# Shaping a nanobody against an Ena/VASP-like protein

The target is an Ena/VASP-like protein, or possibly one domain of it, from a family that regulates actin assembly. Its site combines a helix and the chain's tail with neighbouring strands and a loop. The binder is a 115-residue nanobody.

Target sequence: MLTHTLFLLLSVSSEQSICQARASVMVYDDASKKWVPIKPGQQGFSRINIYHNTANNTFRVVGVKLQDQQVVINYSIVKGLKYNQATPTFHQWRDARQVYGLNFASKEEATTFSNAMLFALNVLKKWGDGSF

Starting nanobody: EVQLVESGGGLVQTGDSLRLSCAASGSLFNLIMMAWFRQAPGKQRELVARVRRGGRTNYADFAKVRFTISRDTAKQTVYLQMSSLRPEDTAVYYCAVLLTGKEYWGQGTQVTVSS

Modelled complex:
């Protein structure tokens, strides 16, 4: 169980949240051709943060389920990630393993999150991701 | 809020040296790094050099030999010493500061290197 302890560790580190939004965290299941919860049996909204690490100029997406405080996503934002705002309330991206989706609770929260994601991606592009 | 004031640009000859300065006002409590960028006519803005809060520096390949970035932490000032200037160094040079979740830019200072 990494819910509250993980959140406390994040708060003590050089990381600070640059946005919060509520969204359901989903992945695309190729076999069924459907979006499904990223954790089986973990339907519902999570509080999604983007954390900015001041020590190494990195970013990650951390989602904690509102109902049970379980961490459902902990995703390092990499340089060149392609973030697609498929609808005003559903955004997605992919890597070699999965296609990830966020179904936001509101258009306002989706905009807040996407602005922070675009900030993160632009910073990684312009300033470097600590690879020096 | 952070404000950046750049100085030191101008018209110089090939082979000359030039020192750019950038003074930051406001709090740098959450500072990640300070940097110089440049933008030549018709080109994209590019990183020249950066310095982290802890003092570690990094340079673009074109700047490694001829340019030096440094900080005066007490004055909240970052410098770019440019040596052996060439016409291709002609650009607007921008000071930038990256804090947690925020970035700030100066207005830019023109450097023109004539042959």
């Amino acid at each position: 169980m990494l819910t509250h302890t993980l959140f406390l560790l994040l708060s003590v580190s050089s990381e600070q949240s640059i946005c919060q939004a509520r969204a359901s965290v989903m992945v695309y299941d190729d076999a069924s051709k459907k979006w499904v919860p990223i954790k089986p049996g973990q339907q519902g909204f999570s509080r999604i943060n983007i954390y900015h690490n001041t020590a190494n100029n990195t970013f990650r997406v951390v989602g904690v389920k509102l109902q049970d405080q379980q961490v459902v996503i902990n995703y390092s934002i990499v340089k060149g990630l392609k973030y697609n705002q498929a609808t005003p309330t559903f955004h997605q991206w992919r890597d070699a393993r999965q296609v990830y989706g966020l179904n936001f609770a509101s258009k306002e929260e989706a905009t807040t999150f996407s602005n922070a994601m675009l900030f993160a991606l632009n910073v990684l592009k312009k300033w470097g991701d600590g690879s020096f | 809020e952070v404000q950046l004031v750049e100085s030191g640009g101008g018209l110089v000859q090939t082979g000359d040296s030039l020192r750019l300065s950038c003074a930051a006002s406001g709090s740098l409590f959450n500072l990640i790094m300070m940097a110089w960028f440049r933008q030549a006519p018709g080109k994209q803005r590019e990183l020249v050099a950066r310095v982290r809060r802890g003092g570690r520096t990094n340079y673009a390949d074109f700047a490694k030999v001829r340019f030096t970035i440094s900080r005066d932490t007490a004055k909240q000032t970052v410098y770019l010493q440019m040596s052996s200037l060439r016409p291709e160094d002609t650009a607007v040079y921008y000071c930038a500061v990256l804090l947690t979740g925020k970035e700030y830019w100066g207005q830019g200072t023109q450097v023109t290197v004539s042959s």

Numbering is sequential along each chain and follows no antibody scheme. Nothing here is measured: the structures are predicted, and each mutation's effect is inferred from a computed assessment of the interface.

At the start, the target's Trp127 lies against the binder's Met33, Ala35, Phe37, Ala96 and Leu98, while its Phe132 meets the binder's Leu47, Arg50 and Asn58. CDR1 and CDR3 reach the target's His52 and Thr54. This design is the first running best.

## 1. M34F, V97I and G101F

With M34F in CDR1 and V97I and G101F in CDR3, the modelled interaction gets much weaker. The binder's Met34 and Val97 only graze the target's Trp127, whereas the Gly101 backbone hydrogen-bonds to the target's His52. The candidate has no reliable docked arrangement. A ring in place of glycine could crowd that backbone contact, but the other mutations could also disturb the nanobody's core, so the cause stays open.

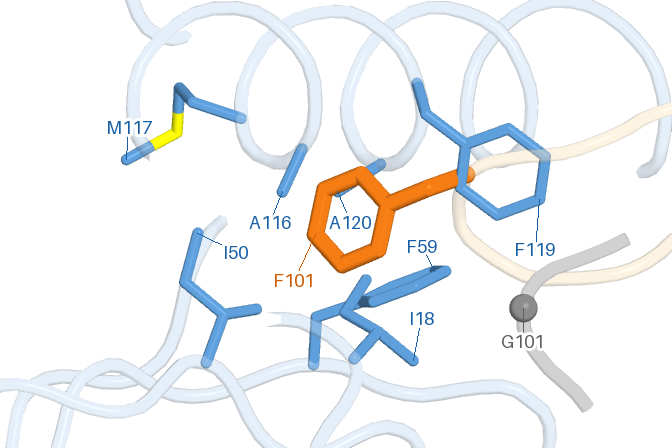
G101F overlaid on the earlier pose, with the old side chain gray, the new one orange and target residues, including Ile18, Phe59 and Phe119, blue. Dashes in these pictures mark polar contacts in a single prediction; the text follows the consensus of the predictions, so the two can differ.

## 2. N30H, R52I and K102I

Combining N30H, R52I and K102I leaves the modelled interaction about the same. In CDR2, Ile52 gives up the hydrogen bond that arginine makes to the backbone of the target's Ala55. The binder's His30 and Ile102 stay as peripheral as their predecessors, skimming the target's Gln16 and Thr54, and its Phe119, respectively. The Ala55 bond looks dispensable, unless the other mutations mask its loss. None is kept.

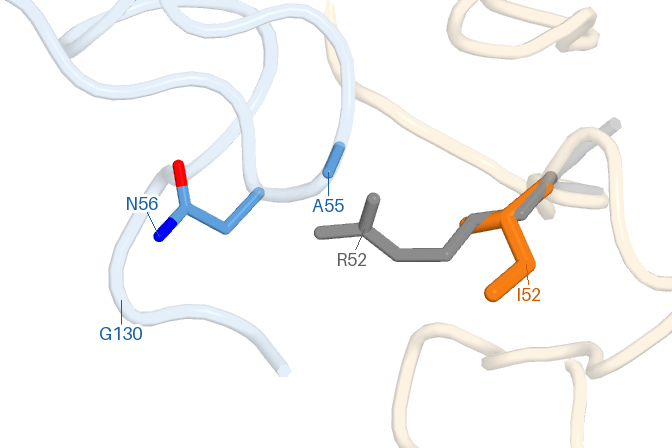
R52I beside the target's Ala55, Asn56 and Gly130.

## 3. N58M

N58M, in CDR2, makes no real difference to the modelled interaction. Methionine rests on the target's Phe132 just as asparagine does, while the binder's Leu47 loses its contact with that ring. One hydrophobic contact may simply be replacing another, and the running best keeps Asn58.

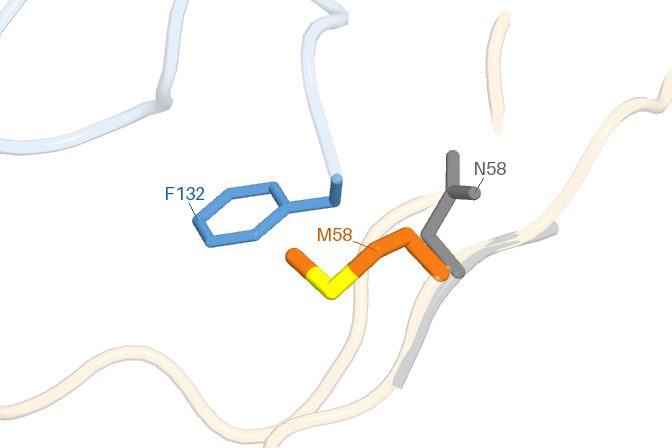
N58M next to the target's Phe132.

## 4. R50Y

The modelled interaction becomes far weaker with R50Y. The binder's Arg50, in CDR2, hydrogen-bonds to the backbone of the target's Trp127 and lies against Phe132; with tyrosine, no dependable pose emerges. Arginine's long arm and flat guanidinium group can serve a backbone carbonyl and an aromatic ring at once, which a rigid phenol probably cannot do here.

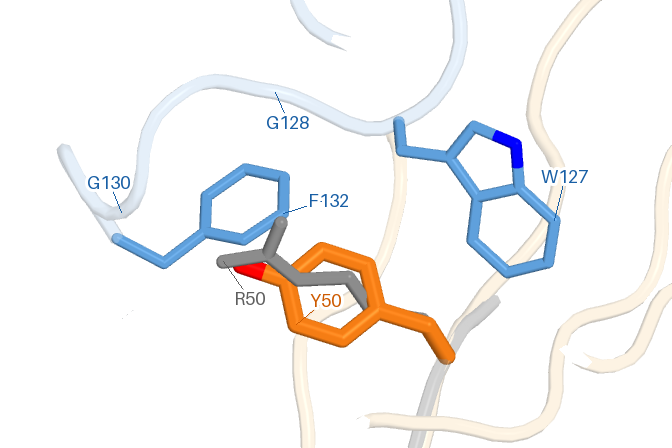
R50Y overlaid on the earlier pose, with the target's Trp127, Gly128 and Phe132.

## 5. E103M

E103M, in CDR3, also weakens the modelled interaction sharply. The binder's Glu103 forms a salt bridge with the target's Lys126 and a hydrogen bond to Trp127. Methionine has similar reach but no charge and little capacity for hydrogen bonding, and the candidate's placement becomes uncertain. The carboxylate appears to anchor CDR3 to the helix.

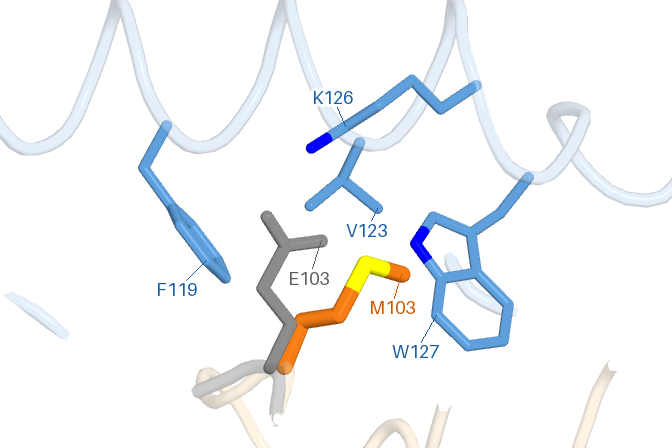
E103M overlaid on the earlier pose, near the target's Phe119, Lys126 and Trp127.

## 6. N58D, L99R and G101R

Together, N58D, L99R and G101R give a much weaker modelled interaction. The binder's Asp58 still touches the target's Phe132, and Arg99 loses leucine's glancing contact with His52. Arg101 trades glycine's backbone bond to His52 for packing and a hydrogen bond at the target's Ile18.

Elsewhere, the binder's Arg50 gains a bond to the target's Asp129 backbone and Thr100 gains one to Gln16. However, Thr100 comes away from the target's His52 and Thr54, and the binder's Ile32 from Asn57. The new bonds seem poor compensation for the disturbed fit around His52, though no single mutation can be blamed.

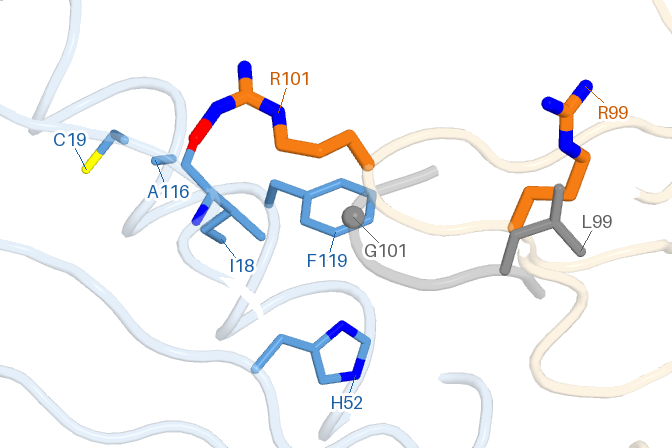
G101R and L99R with the target's Ile18, His52 and Phe119.

## 7. N30R, I32V and R52Q

The modelled interaction gets stronger with N30R, I32V and R52Q, and this candidate becomes the running best. In CDR1, Arg30 reaches the target's Gln16 to pack and hydrogen-bond where asparagine only brushes it. The smaller Val32 keeps the target's Thr54 and Asn57 but releases His52. Gln52 drops the bond to the target's Ala55, while the binder's neighbouring Arg53 gains one to Thr54. Better engagement of Gln16 and Thr54 is a plausible explanation, but the credit belongs to the set.

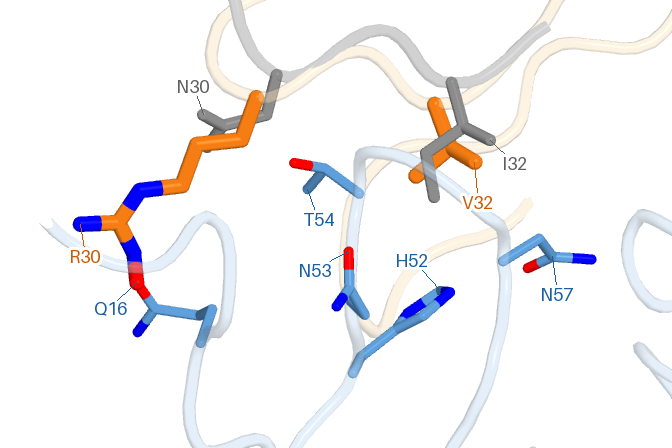
I32V and N30R near the target's Gln16, His52, Thr54 and Asn57.

## 8. Q52W

Q52W strengthens the modelled interaction further and is carried forward. The binder's Gln52 hardly reaches the target's Ala55, but tryptophan lies against Asn56 and Asn57 in that loop and against Asp129 and Gly130 in the tail. A broad, flat indole can cover amide groups and exposed backbone. The gain probably comes from spanning both segments, which arginine, isoleucine and glutamine do not do.

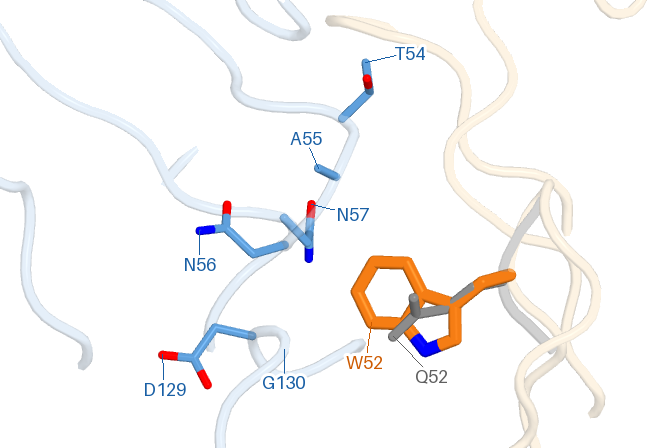
Q52W among the target's Asn56, Asn57, Asp129 and Gly130.

## 9. R50Y

R50Y, now made alongside Trp52, leaves the modelled interaction far weaker. In the running best, the binder's Arg50 bonds to the backbone of the target's Trp127, Gly128 and Asp129 and still rests on Phe132. The tyrosine candidate again cannot be placed with confidence, so the added packing nearby does not appear to make arginine expendable.

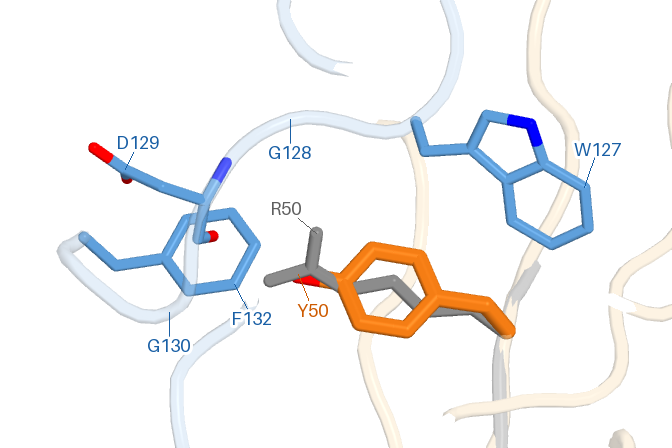
R50Y overlaid on the earlier pose, beside the target's Trp127, Gly128, Asp129 and Phe132.

## 10. R50L

With R50L, the modelled interaction weakens greatly. Leucine could in principle pack against the target's Phe132, but its side chain offers no donor to the backbone from Trp127 to Asp129, and no credible complex forms. Since leucine is smaller than tyrosine, excess bulk alone is unlikely to explain these losses; the missing guanidinium fits both.

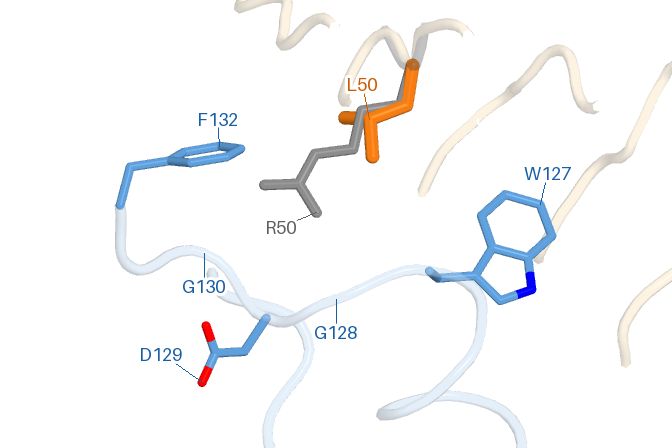
R50L overlaid on the earlier pose, with the target's Trp127, Asp129 and Phe132.

## 11. T100H

T100H, in CDR3, makes the modelled interaction weaker. Histidine keeps threonine's packing on the target's Gln16 and Thr54, adds Ile18 and His52, and hydrogen-bonds to the Gln16 backbone. Meanwhile, the binder's Leu98 loses its contact with His52. The larger ring may shift the loop or bury polar atoms at a cost, but the contacts alone do not settle why a busier interface fares worse.

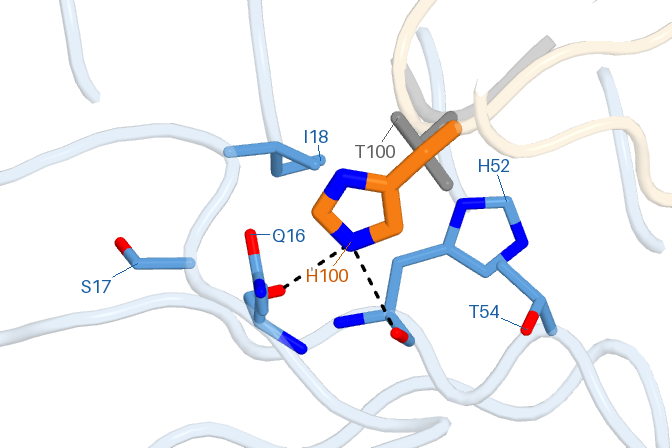
T100H with the target's Gln16, Ile18, His52 and Thr54.

## 12. K102W

A much weaker modelled interaction follows K102W. The binder's Lys102 sits at the fringe of the target's Phe119, and the tryptophan candidate has no trustworthy pose. So slight a contact does not explain the loss. Isoleucine is tolerated here in candidate 2, which argues against a need for charge and suggests that the indole is too bulky for this part of CDR3.

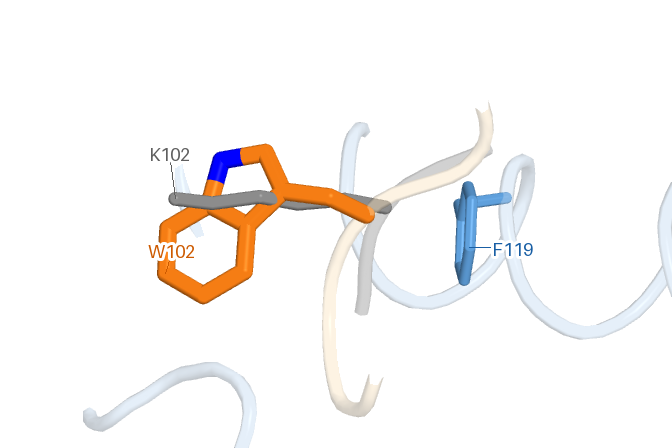
K102W overlaid on the earlier pose, next to the target's Phe119.

## 13. T100P

T100P makes the modelled interaction stronger and joins the running best. Proline lies against the target's Gln16 and Thr54, as threonine does, so new contacts are not the explanation. Its ring restricts the backbone and may hold CDR3 in a shape that suits the site. Taken with the histidine result, this suggests that compactness and loop geometry matter more here than reach.

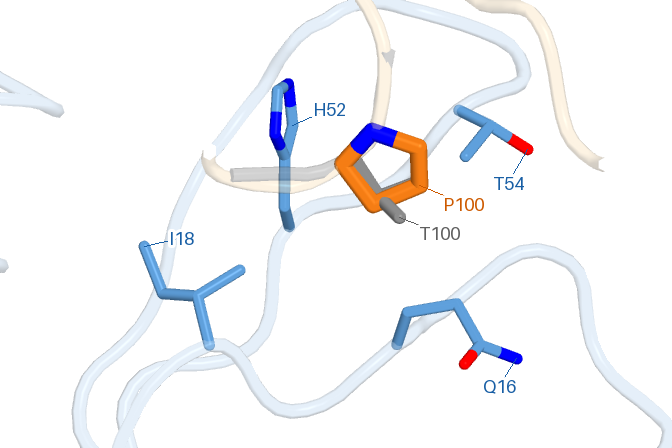
T100P beside the target's Gln16, Ile18, His52 and Thr54.

## 14. R53K

The modelled interaction is essentially unchanged by R53K, in CDR2. The binder's Arg53 hydrogen-bonds to the target's Thr54, while lysine keeps the charge but finds no lasting partner. That bond seems to contribute little, which also makes it a doubtful source of the gain in candidate 7. Arg53 stays.

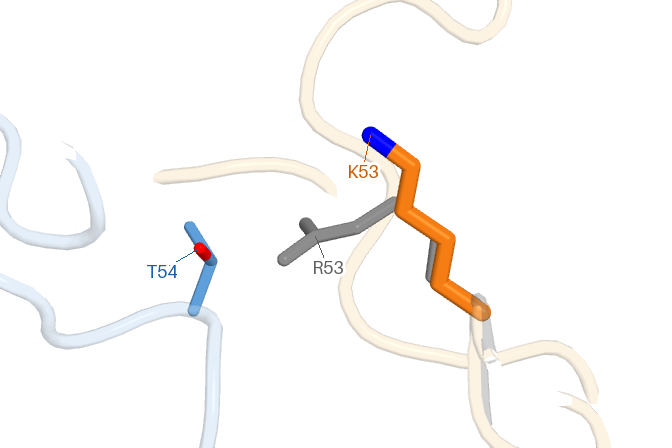
R53K near the target's Thr54.

## 15. L31M, Y59N and L98Y

L31M, Y59N and L98Y together weaken the modelled interaction severely, leaving no convincing pose. The binder's Leu31 and Tyr59 make only marginal contact with the target's Thr54 and Phe132, respectively. Leu98, in CDR3, is much more enclosed, touching the target's His52, Val123 and Trp127. A longer, polar-tipped tyrosine there is the natural suspect, although it is never tested alone.

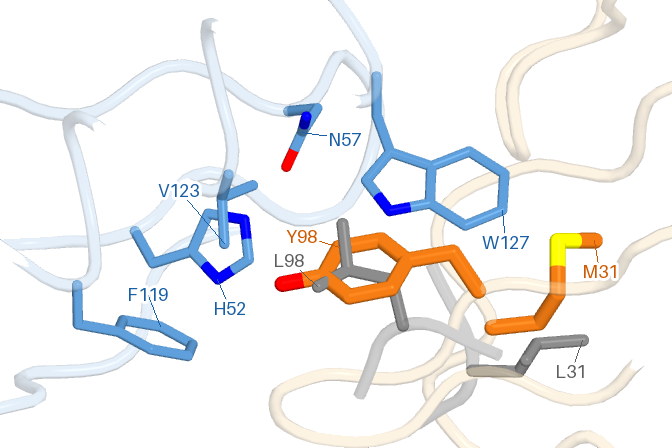
L98Y and L31M with the target's His52, Val123 and Trp127.

## 16. R50T

R50T results in a far weaker modelled interaction. The binder's Arg50 here bonds to the backbone of the target's Trp127 and Asp129 and lies on Phe132; with threonine, the docking is unresolved. Its hydroxyl can donate a hydrogen bond but is probably too close to the main chain to reach. Aromatic, aliphatic and small polar replacements thus all point to the value of arginine's length and guanidinium group.

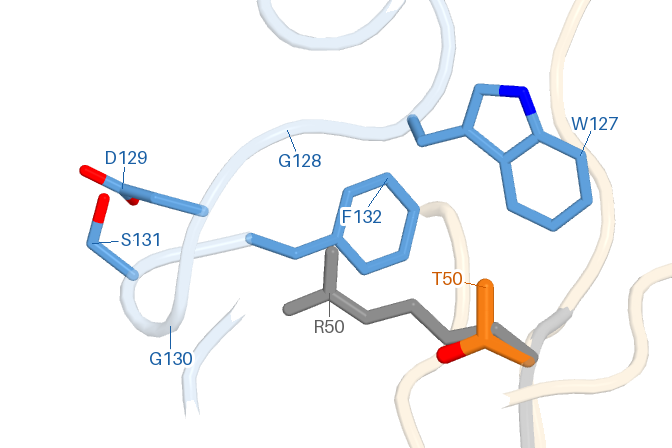
R50T overlaid on the earlier pose, with the target's Trp127, Asp129 and Phe132.

## What the target wants from a binder

The overall best is candidate 13, which differs from the start by N30R, I32V, R52W and T100P. Its modelled interaction is much stronger than the starting design's, and its interface is predicted with confidence.

Final nanobody: EVQLVESGGGLVQTGDSLRLSCAASGSLFRLVMMAWFRQAPGKQRELVARVWRGGRTNYADFAKVRFTISRDTAKQTVYLQMSSLRPEDTAVYYCAVLLPGKEYWGQGTQVTVSS

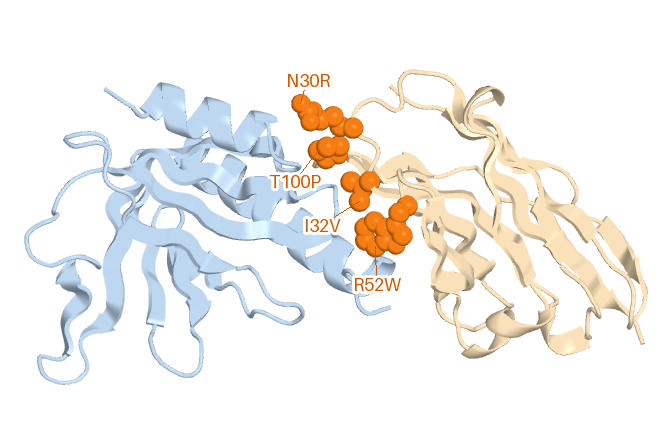
The final complex, with the target pale blue, the binder pale orange and side chains that differ from the start as orange spheres.

The predictions favor a hydrophobic cradle for the target's Trp127, built from the binder's Met33, Ala35, Phe37, Ala96 and Leu98, although that rests mainly on the modelled structure. The clearest requirements flank it: arginine at binder position 50 for the target's tail backbone and Phe132, and glutamate at 103 for its Lys126.

They also favor a broad aromatic at binder position 52, spanning the target's Asn56 loop and Gly130, and a compact, rigid proline at 100 against Gln16 and Thr54. The binder's Arg30 and Val32 suit that same edge, but are supported only as part of a set. Binder positions 53 and 58 each tolerate a substitution without benefit.

The changes to avoid are replacing the binder's Arg50, removing the carboxylate at 103, and adding bulky rings at 100 or 102. Keeping Leu98 and Gly101 is prudent too, though their replacements are only seen in combination. Across this site, the predictions favor broader coverage from CDR2 and a compact CDR3, and extra contacts alone do not ensure a stronger modelled interaction.